Target, a DUF4177 domain-containing protein: MKYENTYLVFDVTKGPKTIIETLNAYGDEGWLCSSMLNIAGTNIVAFLTRALDEPKTEEKPSKEEEKINKLWSSGE

Starting antibody Fv, numbered sequentially along each chain: VH: EVQLLESGGGLVQPGGSLRLSCAASGFSIRIIFMSWVRQAPGKGLEWVSAIIPVHGDTYYADSVKGRFTISRDNSKNTLYLQMNSLRAEDTAVYYCAKGIGPDPFFDFWGQGTLVTVSS VL: DIVMTQSPDSLAVSLGERATINCKSSQSLFDSVLNGNRLAWYQQKPGQPPKLLIYWASTRASGVPDRFSGSGSGTDFTLTISSLQAEDVAVYYCQQALSLPLTFGQGTKVEIK

The predicted pose of the binder on its target:
């Protein structure tokens, strides 16, 4: 069994609701959060893993000038 | 296998509208940084718009703000660009591009669809 | 906006020789949270979409030959083709991935001398 990995960066000031919603959205696509790190008390980096498997089902909208490492944990 | 297929380009007069589509397969656009990038004939690459994974916040280059709208339909795994009030300077090949997960490093691009805005 | 400036605008290199393309950003591309530089390189051949070569400044994308390498940090970055092949004739673009709007260099055309 092979695995692929990715990460997410969360801004802790946005609260846990955005984090949970993002993790659930990734979970719907087969990603499991494997670990989290706190960076300087202001960011959480989450690592996610997914088994490489053959898909079976089909399945499933300025903040201008925003730093990229905050965009992918959006809900701001 | 990842594929992106753009459609909807064509010839349009200034002030007109077009809607571009990008059908994605092999991955879910819901959790991927998705973007439109354009290239005017003989020119370089210009980022146009992006939609952020999951929550779907949208961002635009200043040159298109207020005229273009990016959106996605997660059930069809399709990205859209609604282009209104088109100008001659919008003439370009429009590419759909996917990031590596949430990051805007564009590892797959569609073939592009040509938009020509002229009288 | 982060301005990306490439040099040279074009370059001609003999087959098998080294080609070097420089990219300078108006601001540091270092991401202190993820501890890396948010810089990508793309190759574009006539009539084709761009192809990702390098991301995170020095990581080769899948399927990219090891004659392509990226280096640099902060504001100064380099793409090197260690032994130019005929199929490497293309325009090369750098791109910053630190902040929106995303911005590309103006491109460098590589030709065979």
């Amino acid at each position: 069994m092979k695995y692929e990995n990715t990460y997410l960066v969360f801004d802790v000031t946005k609260g846990p609701k955005t984090i949970i919603e993002t993790l659930n959205a990734y979970g719907d696509e087969g990603w499991l959060c494997s670990s989290m790190l706190n960076i300087a008390g202001t960011n959480i980096v989450a690592f996610l893993t997914r088994a490489l498997d053959e898909p079976k089902t089909e399945e499933k909208p300025s903040k201008e000038e925003e730093k990229i490492n905050k965009l992918w944990s959006s809900g701001e | 296998e990842v594929q992106l297929l753009e459609s909807g380009g064509g010839l349009v007069q200034p002030g007109g509208s077009l809607r571009l589509s990008c059908a994605a397969s092999g991955f879910s656009i819901r959790i991927i940084f998705m973007s439109w990038v354009r290239q005017a004939p003989g020119k370089g690459l210009e980022w146009v718009s992006a939609i952020i994974p999951v929550h779907g916040d949208t961002y635009y280059a200043d040159s298109v703000k207020g005229r273009f709208t990016i959106s996605r339909d997660n059930s069809k795994n399709t990205l859209y660009l609604q282009m209104n009030s088109l100008r001659a300077e919008d003439t370009a090949v429009y590419y759909c591009a996917k990031g590596i997960g949430p990051d805007p490093f564009f590892d797959f691009w569609g073939q592009g669809t040509l938009v020509t805005v002229s009288s | 906006d982060i301005v990306m400036t490439q040099s040279p605008d074009s370059l001609a290199v003999s087959l098998g020789e080294r080609a070097t393309i420089n990219c300078k950003s108006s601001q540091s591309l270092f991401d202190s949270v993820l501890n890396g530089n948010r810089l990508a390189w793309y190759q574009q051949k006539p009539g084709q979409p761009p192809k990702l070569l390098i991301y995170w400044a020095s990581t080769r994308a899948s399927g990219v030959p090891d004659r392509f390498s990226g280096s640099g940090s902060g504001t100064d970055f380099t793409l090197t083709i260690s032994s130019l092949q005929a199929e490497d004739v293309a325009v090369y673009y750098c791109q910053q991935a630190l902040s929106l709007p995303l911005t590309f260099g103006q491109g460098t055309k590589v030709e065979i001398k």

All structures here are modeled, so every effect on binding is a prediction rather than a measurement.

## Heavy-chain 28

What does S28R do in CDR-H1?

Prediction: The variant is predicted to bind better. Serine hydrogen-bonds to Glu29 on a target helix. In a shifted pose, arginine keeps the packing there and forms a salt bridge, so charge pairing probably helps. The swap joins the parent sequence.

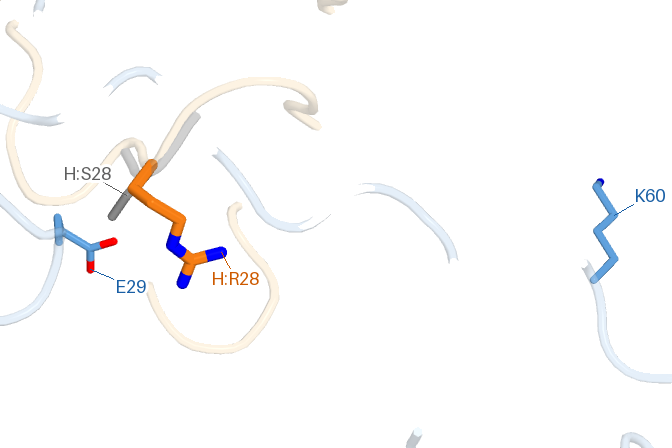
Heavy-chain S28R with target Glu29 and Lys60, showing the old side chain in gray, the new in orange and target residues in blue. Throughout, dashed lines are the polar contacts of just the one model drawn; some don't hold up in repeat predictions, and the text doesn't count them.

## Heavy-chain 101

How does G101Y fare in CDR-H3?

Prediction: It is expected to hurt. Glycine has no steady contact, while tyrosine packs against target Thr6 and Trp31 and makes a backbone hydrogen bond to Thr6. However, the pose shifts and heavy-chain Arg28 loses its salt bridge, which may outweigh those gains. Glycine stays.

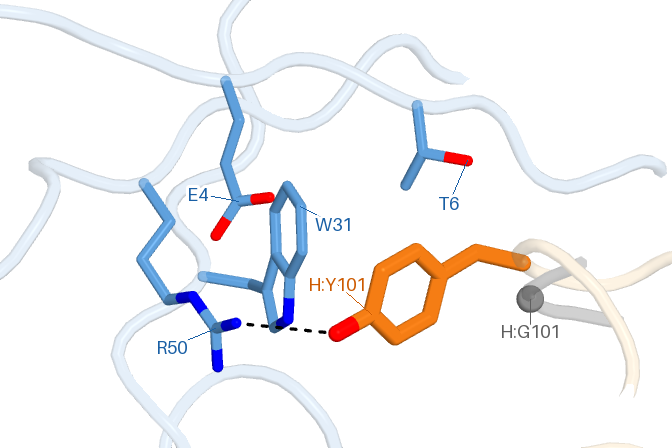
Heavy-chain G101Y with target Glu4, Thr6, Trp31 and Arg50.

## Heavy-chain 31

What happens with I31Y in CDR-H1?

Prediction: The predicted effect is strongly negative. Isoleucine lies against target Ala25, Tyr26 and Glu29, with a backbone hydrogen bond to Tyr26. Tyrosine instead meets target Trp31 and Arg50, and heavy-chain Arg28 loses its hold on Glu29. The ring seems to fit the helix surface poorly, and is dropped.

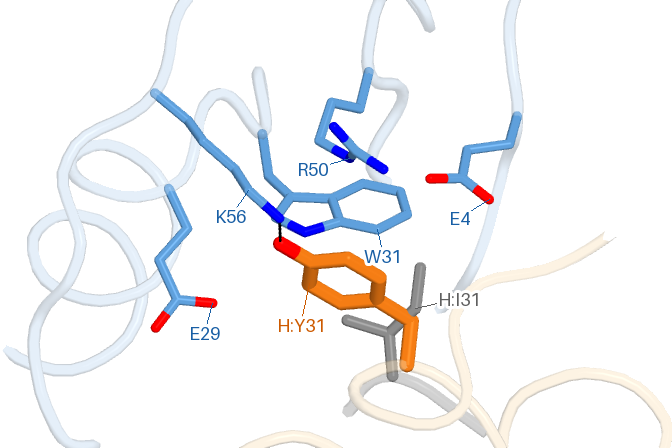
Heavy-chain I31Y with target Glu29, Trp31 and Arg50.

## Heavy-chain 102 and 104

What comes of pairing P102S and P104T in CDR-H3?

Prediction: This variant is predicted to bind better. Pro102 rests on target Leu8, whereas serine only grazes target Tyr7, Leu8 and Tyr26. Position 104 has no steady contact either way. Light-chain Trp56 gains a hydrogen bond to Tyr7. Removing the prolines may let the loop settle differently, though neither swap can be credited alone. Both are kept.

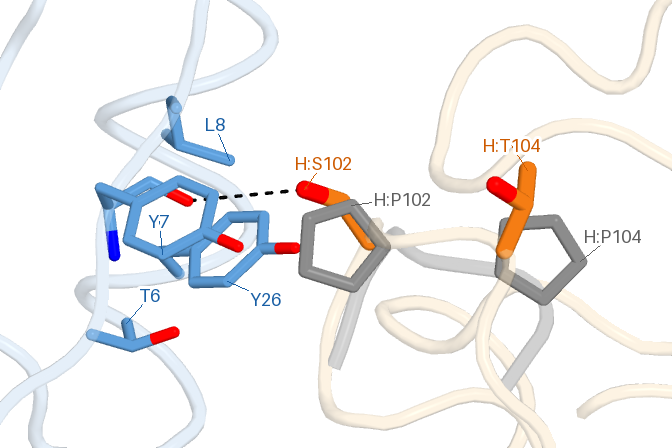
Heavy-chain P102S and P104T with target Thr6, Tyr7, Leu8 and Tyr26.

## Heavy-chain 102 and 103

How do S102N and D103S work together?

Prediction: They are expected to hurt considerably. Asparagine adds a hydrogen bond to the backbone of target Tyr7, but Ser103 lacks aspartate's hydrogen bond and packing there. The pose moves, and light-chain Trp56 also loses its bond to Tyr7. Weaker anchoring is plausible, but the swaps' effects cannot be separated. Neither is kept.

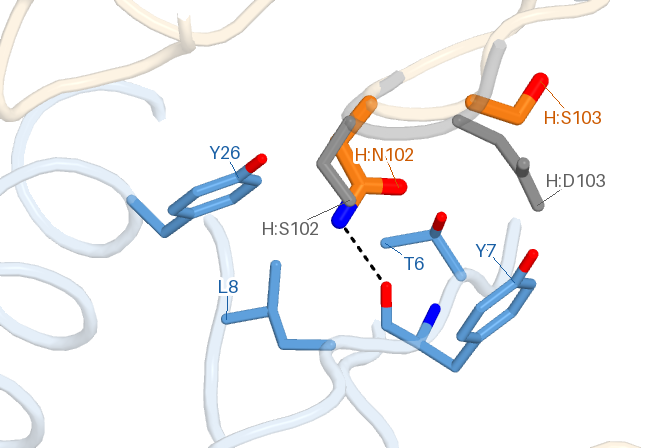
Heavy-chain S102N and D103S with target Tyr7, Leu8 and Tyr26.

## Light-chain 34

What is the effect of L34Q in CDR-L1?

Prediction: The variant is predicted to bind far worse. Leucine covers target strand residues Tyr7, Val9 and Val45. Glutamine hydrogen-bonds to Tyr7 but loses Val45, while heavy-chain Asp103's packing and light-chain Trp56's bond to Tyr7 disappear. A polar amide probably suits this hydrophobic patch poorly. Leucine remains.

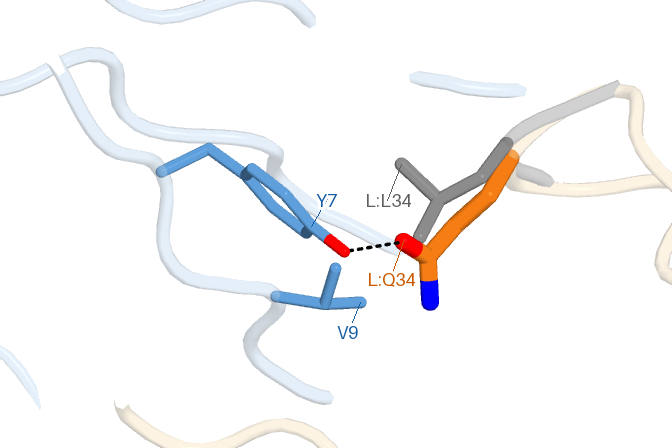
Light-chain L34Q with target Tyr7 and Val9.

## Heavy-chain 102

What does S102G do?

Prediction: The predicted effect is negative. Serine brushes target Tyr7, Leu8 and Tyr26, while glycine brushes only Tyr26 in a shifted pose. Such faint contacts explain little, though glycine may loosen the loop too much. Serine stays.

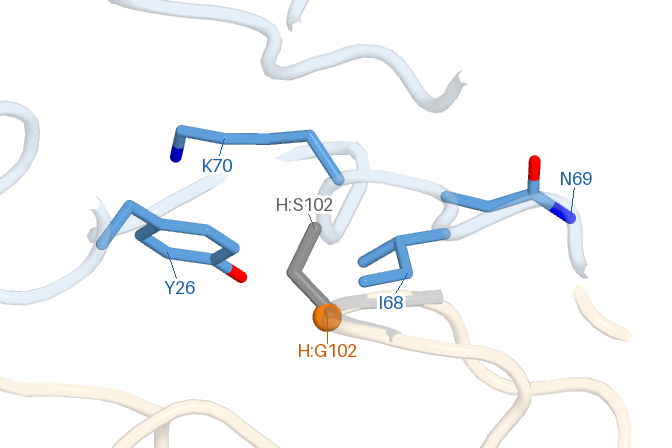
Heavy-chain S102G with target Tyr26, Ile68, Asn69 and Lys70.

## Heavy-chain 101 again

How does G101Y fare now that the parent sequence carries Ser102 and Thr104?

Prediction: It is expected to help. Where glycine has no steady contact, tyrosine again packs on target Thr6 and Trp31, and this time hydrogen-bonds to target Glu4 and Arg50 as the pose shifts. The altered loop may position its hydroxyl better, suggesting that a rejected swap deserves another look once its neighbors change. Tyr101 is carried forward.

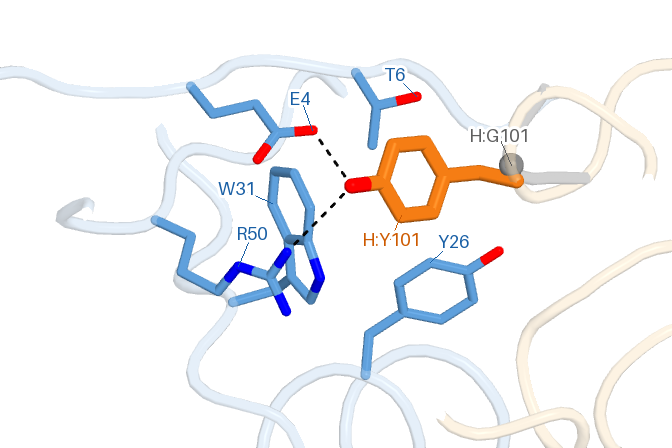
Heavy-chain G101Y with target Glu4, Thr6, Trp31 and Arg50.

## Heavy-chain 103

What follows from D103F?

Prediction: This variant is predicted to bind much worse. Phenylalanine still packs on target Tyr7 but cannot make aspartate's hydrogen bond. The pose shifts, and heavy-chain His55, Tyr101 and Ser102 lose bonds to target Thr18, Glu4 and Tyr7, respectively. Packing alone appears insufficient, and aspartate is retained.

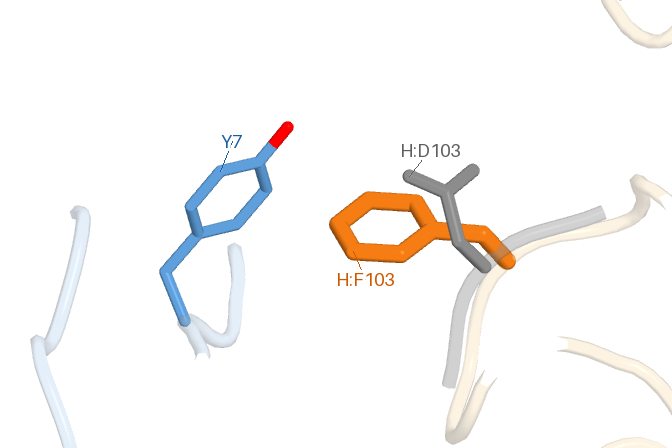
Heavy-chain D103F with target Tyr7.

## Light-chain 31 and 36

What do D31N and G36A do in CDR-L1?

Prediction: The predicted effect is roughly neutral. Neither position steadily touches the target, before or after. Light-chain Leu34 loses target Val9 and Val45, and light-chain Trp56 loses its bond to target Tyr7, so the contacts do not explain the even result. The parent sequence stands.

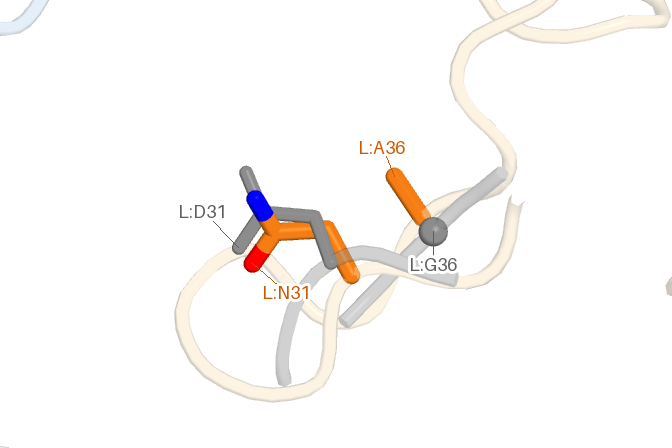
Light-chain D31N and G36A, with no target residue close enough to draw.

## Light-chain 62

How does S62G affect CDR-L2?

Prediction: It is expected to make little difference. Neither serine nor glycine holds a steady target contact, so there is probably little to lose. The swap is not adopted.

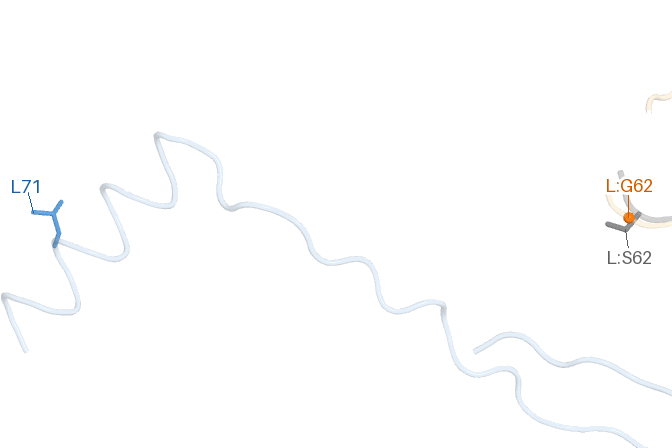
Light-chain S62G with target Leu71.

## Light-chain 36 and 61

What about G36A in CDR-L1 with A61F in CDR-L2?

Prediction: The variant is predicted to bind about as well as the parent sequence. Neither position gains a steady contact. In a shifted pose, light-chain Arg38 hydrogen-bonds to target Tyr7, light-chain Trp56 trades its bond there for packing, and light-chain Leu34 leaves target Val9 and Val45. These changes may cancel out. Both swaps are set aside.

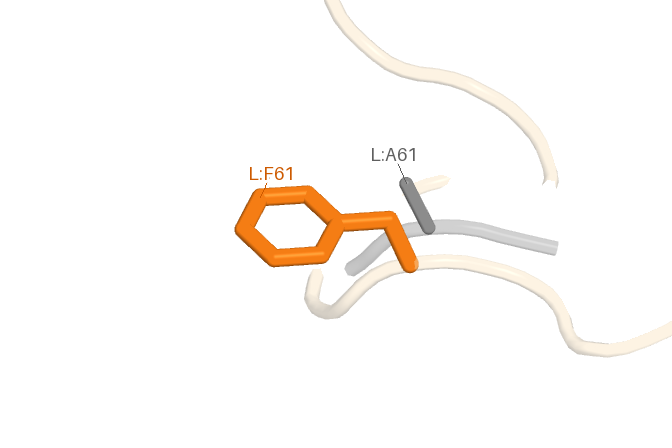
Light-chain A61F, with no target residue close enough to draw.

## Heavy-chain 103 again

What does D103E change?

Prediction: The swap is expected to hurt. Glutamate keeps aspartate's charge, along with its hydrogen bond and packing on target Tyr7. Yet the pose shifts, and heavy-chain Tyr101 and Ser102 lose bonds to target Glu4 and Tyr7. The extra methylene may displace the loop, so aspartate stays.

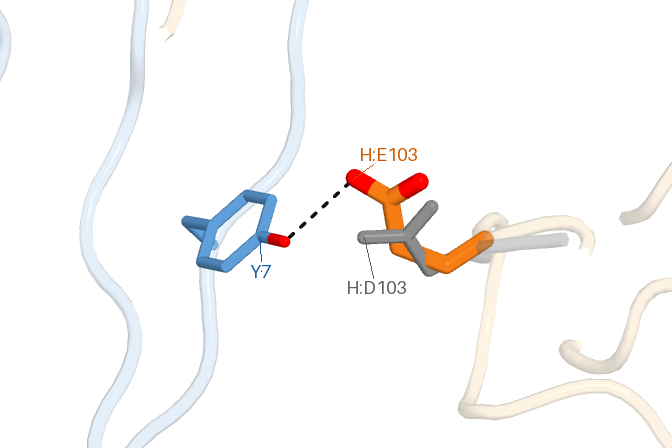
Heavy-chain D103E with target Tyr7.

## Heavy-chain 30 and light-chain 62

How does heavy-chain R30I combine with light-chain S62R?

Prediction: The predicted effect is close to neutral. Ile30 gives up arginine's salt bridge to target Asp28 and packing on target Ala25, which heavy-chain Ile31 also leaves. In the shifted pose, Arg62 reaches target Leu71 and Trp72, where serine has no steady contact. Gain may offset loss, and neither swap is kept.

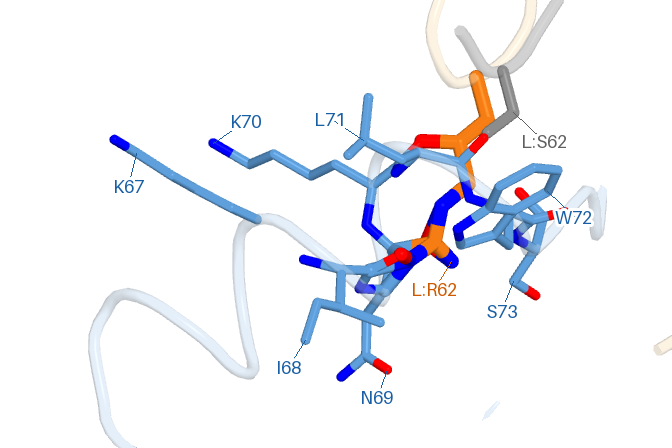
Light-chain S62R with target residues Lys67 through Ser73.

## Heavy-chain 31 again

What does I31Q do?

Prediction: The variant is predicted to bind far worse. Glutamine keeps the contacts with target Tyr26 and Glu29 and hydrogen-bonds to target Trp31, but loses target Ala25. As the pose shifts, heavy-chain Tyr101 loses its bond to target Arg50, and heavy-chain Ser102 and light-chain Trp56 lose theirs to target Tyr7. Together with I31Y, this suggests a need for a compact, nonpolar side chain. Isoleucine remains.

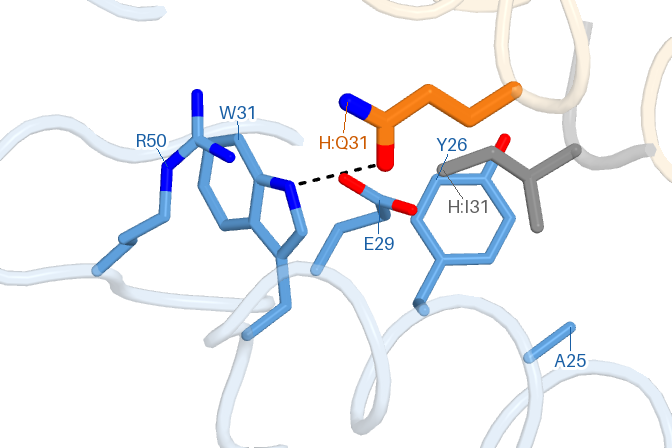
Heavy-chain I31Q with target Ala25, Tyr26, Glu29, Trp31 and Arg50.

## The resulting design

The best design carries heavy-chain S28R, G101Y, P102S and P104T. It is predicted to bind far better than the start, with moderate confidence in the modeled interface.

Final sequence: VH: EVQLLESGGGLVQPGGSLRLSCAASGFRIRIIFMSWVRQAPGKGLEWVSAIIPVHGDTYYADSVKGRFTISRDNSKNTLYLQMNSLRAEDTAVYYCAKGIYSDTFFDFWGQGTLVTVSS VL: DIVMTQSPDSLAVSLGERATINCKSSQSLFDSVLNGNRLAWYQQKPGQPPKLLIYWASTRASGVPDRFSGSGSGTDFTLTISSLQAEDVAVYYCQQALSLPLTFGQGTKVEIK

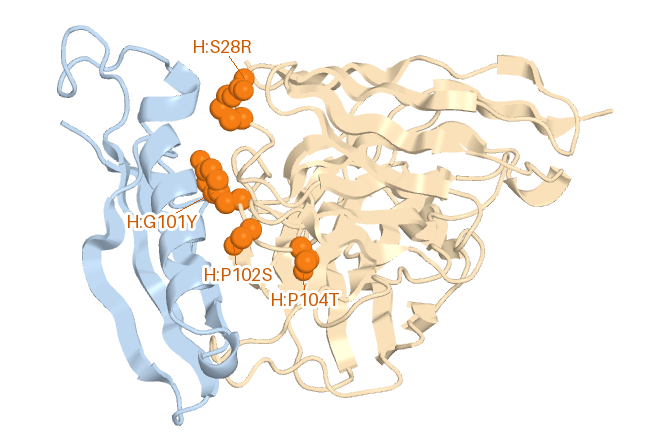
The final complex, with the target pale blue, the binder pale orange and the changed side chains as orange spheres.

## What does this target want?

Along the target helix, the predictions favor heavy-chain Ile31 against Ala25, Tyr26 and Glu29, and heavy-chain Arg28 beside Glu29, although the final model shows packing there without the salt bridge. Heavy-chain Val54 and His55, both untested, cover the helix around target Thr22. Heavy-chain Arg30 pairs with target Asp28, but its own contribution is not isolated.

On the target strands, they favor short, acidic heavy-chain Asp103 and small, polar heavy-chain Ser102 at Tyr7, with hydrophobic light-chain Leu34 over Tyr7, Val9 and Val45. Heavy-chain Tyr101 links target Glu4, Thr6, Trp31 and Arg50, but is favored only after the neighboring prolines are replaced.

The predictions disfavor aromatic or polar replacements at heavy-chain 31, glycine at heavy-chain 102, larger side chains at heavy-chain 103 and glutamine at light-chain 34. A new hydrogen bond offers little when the surrounding fit is lost.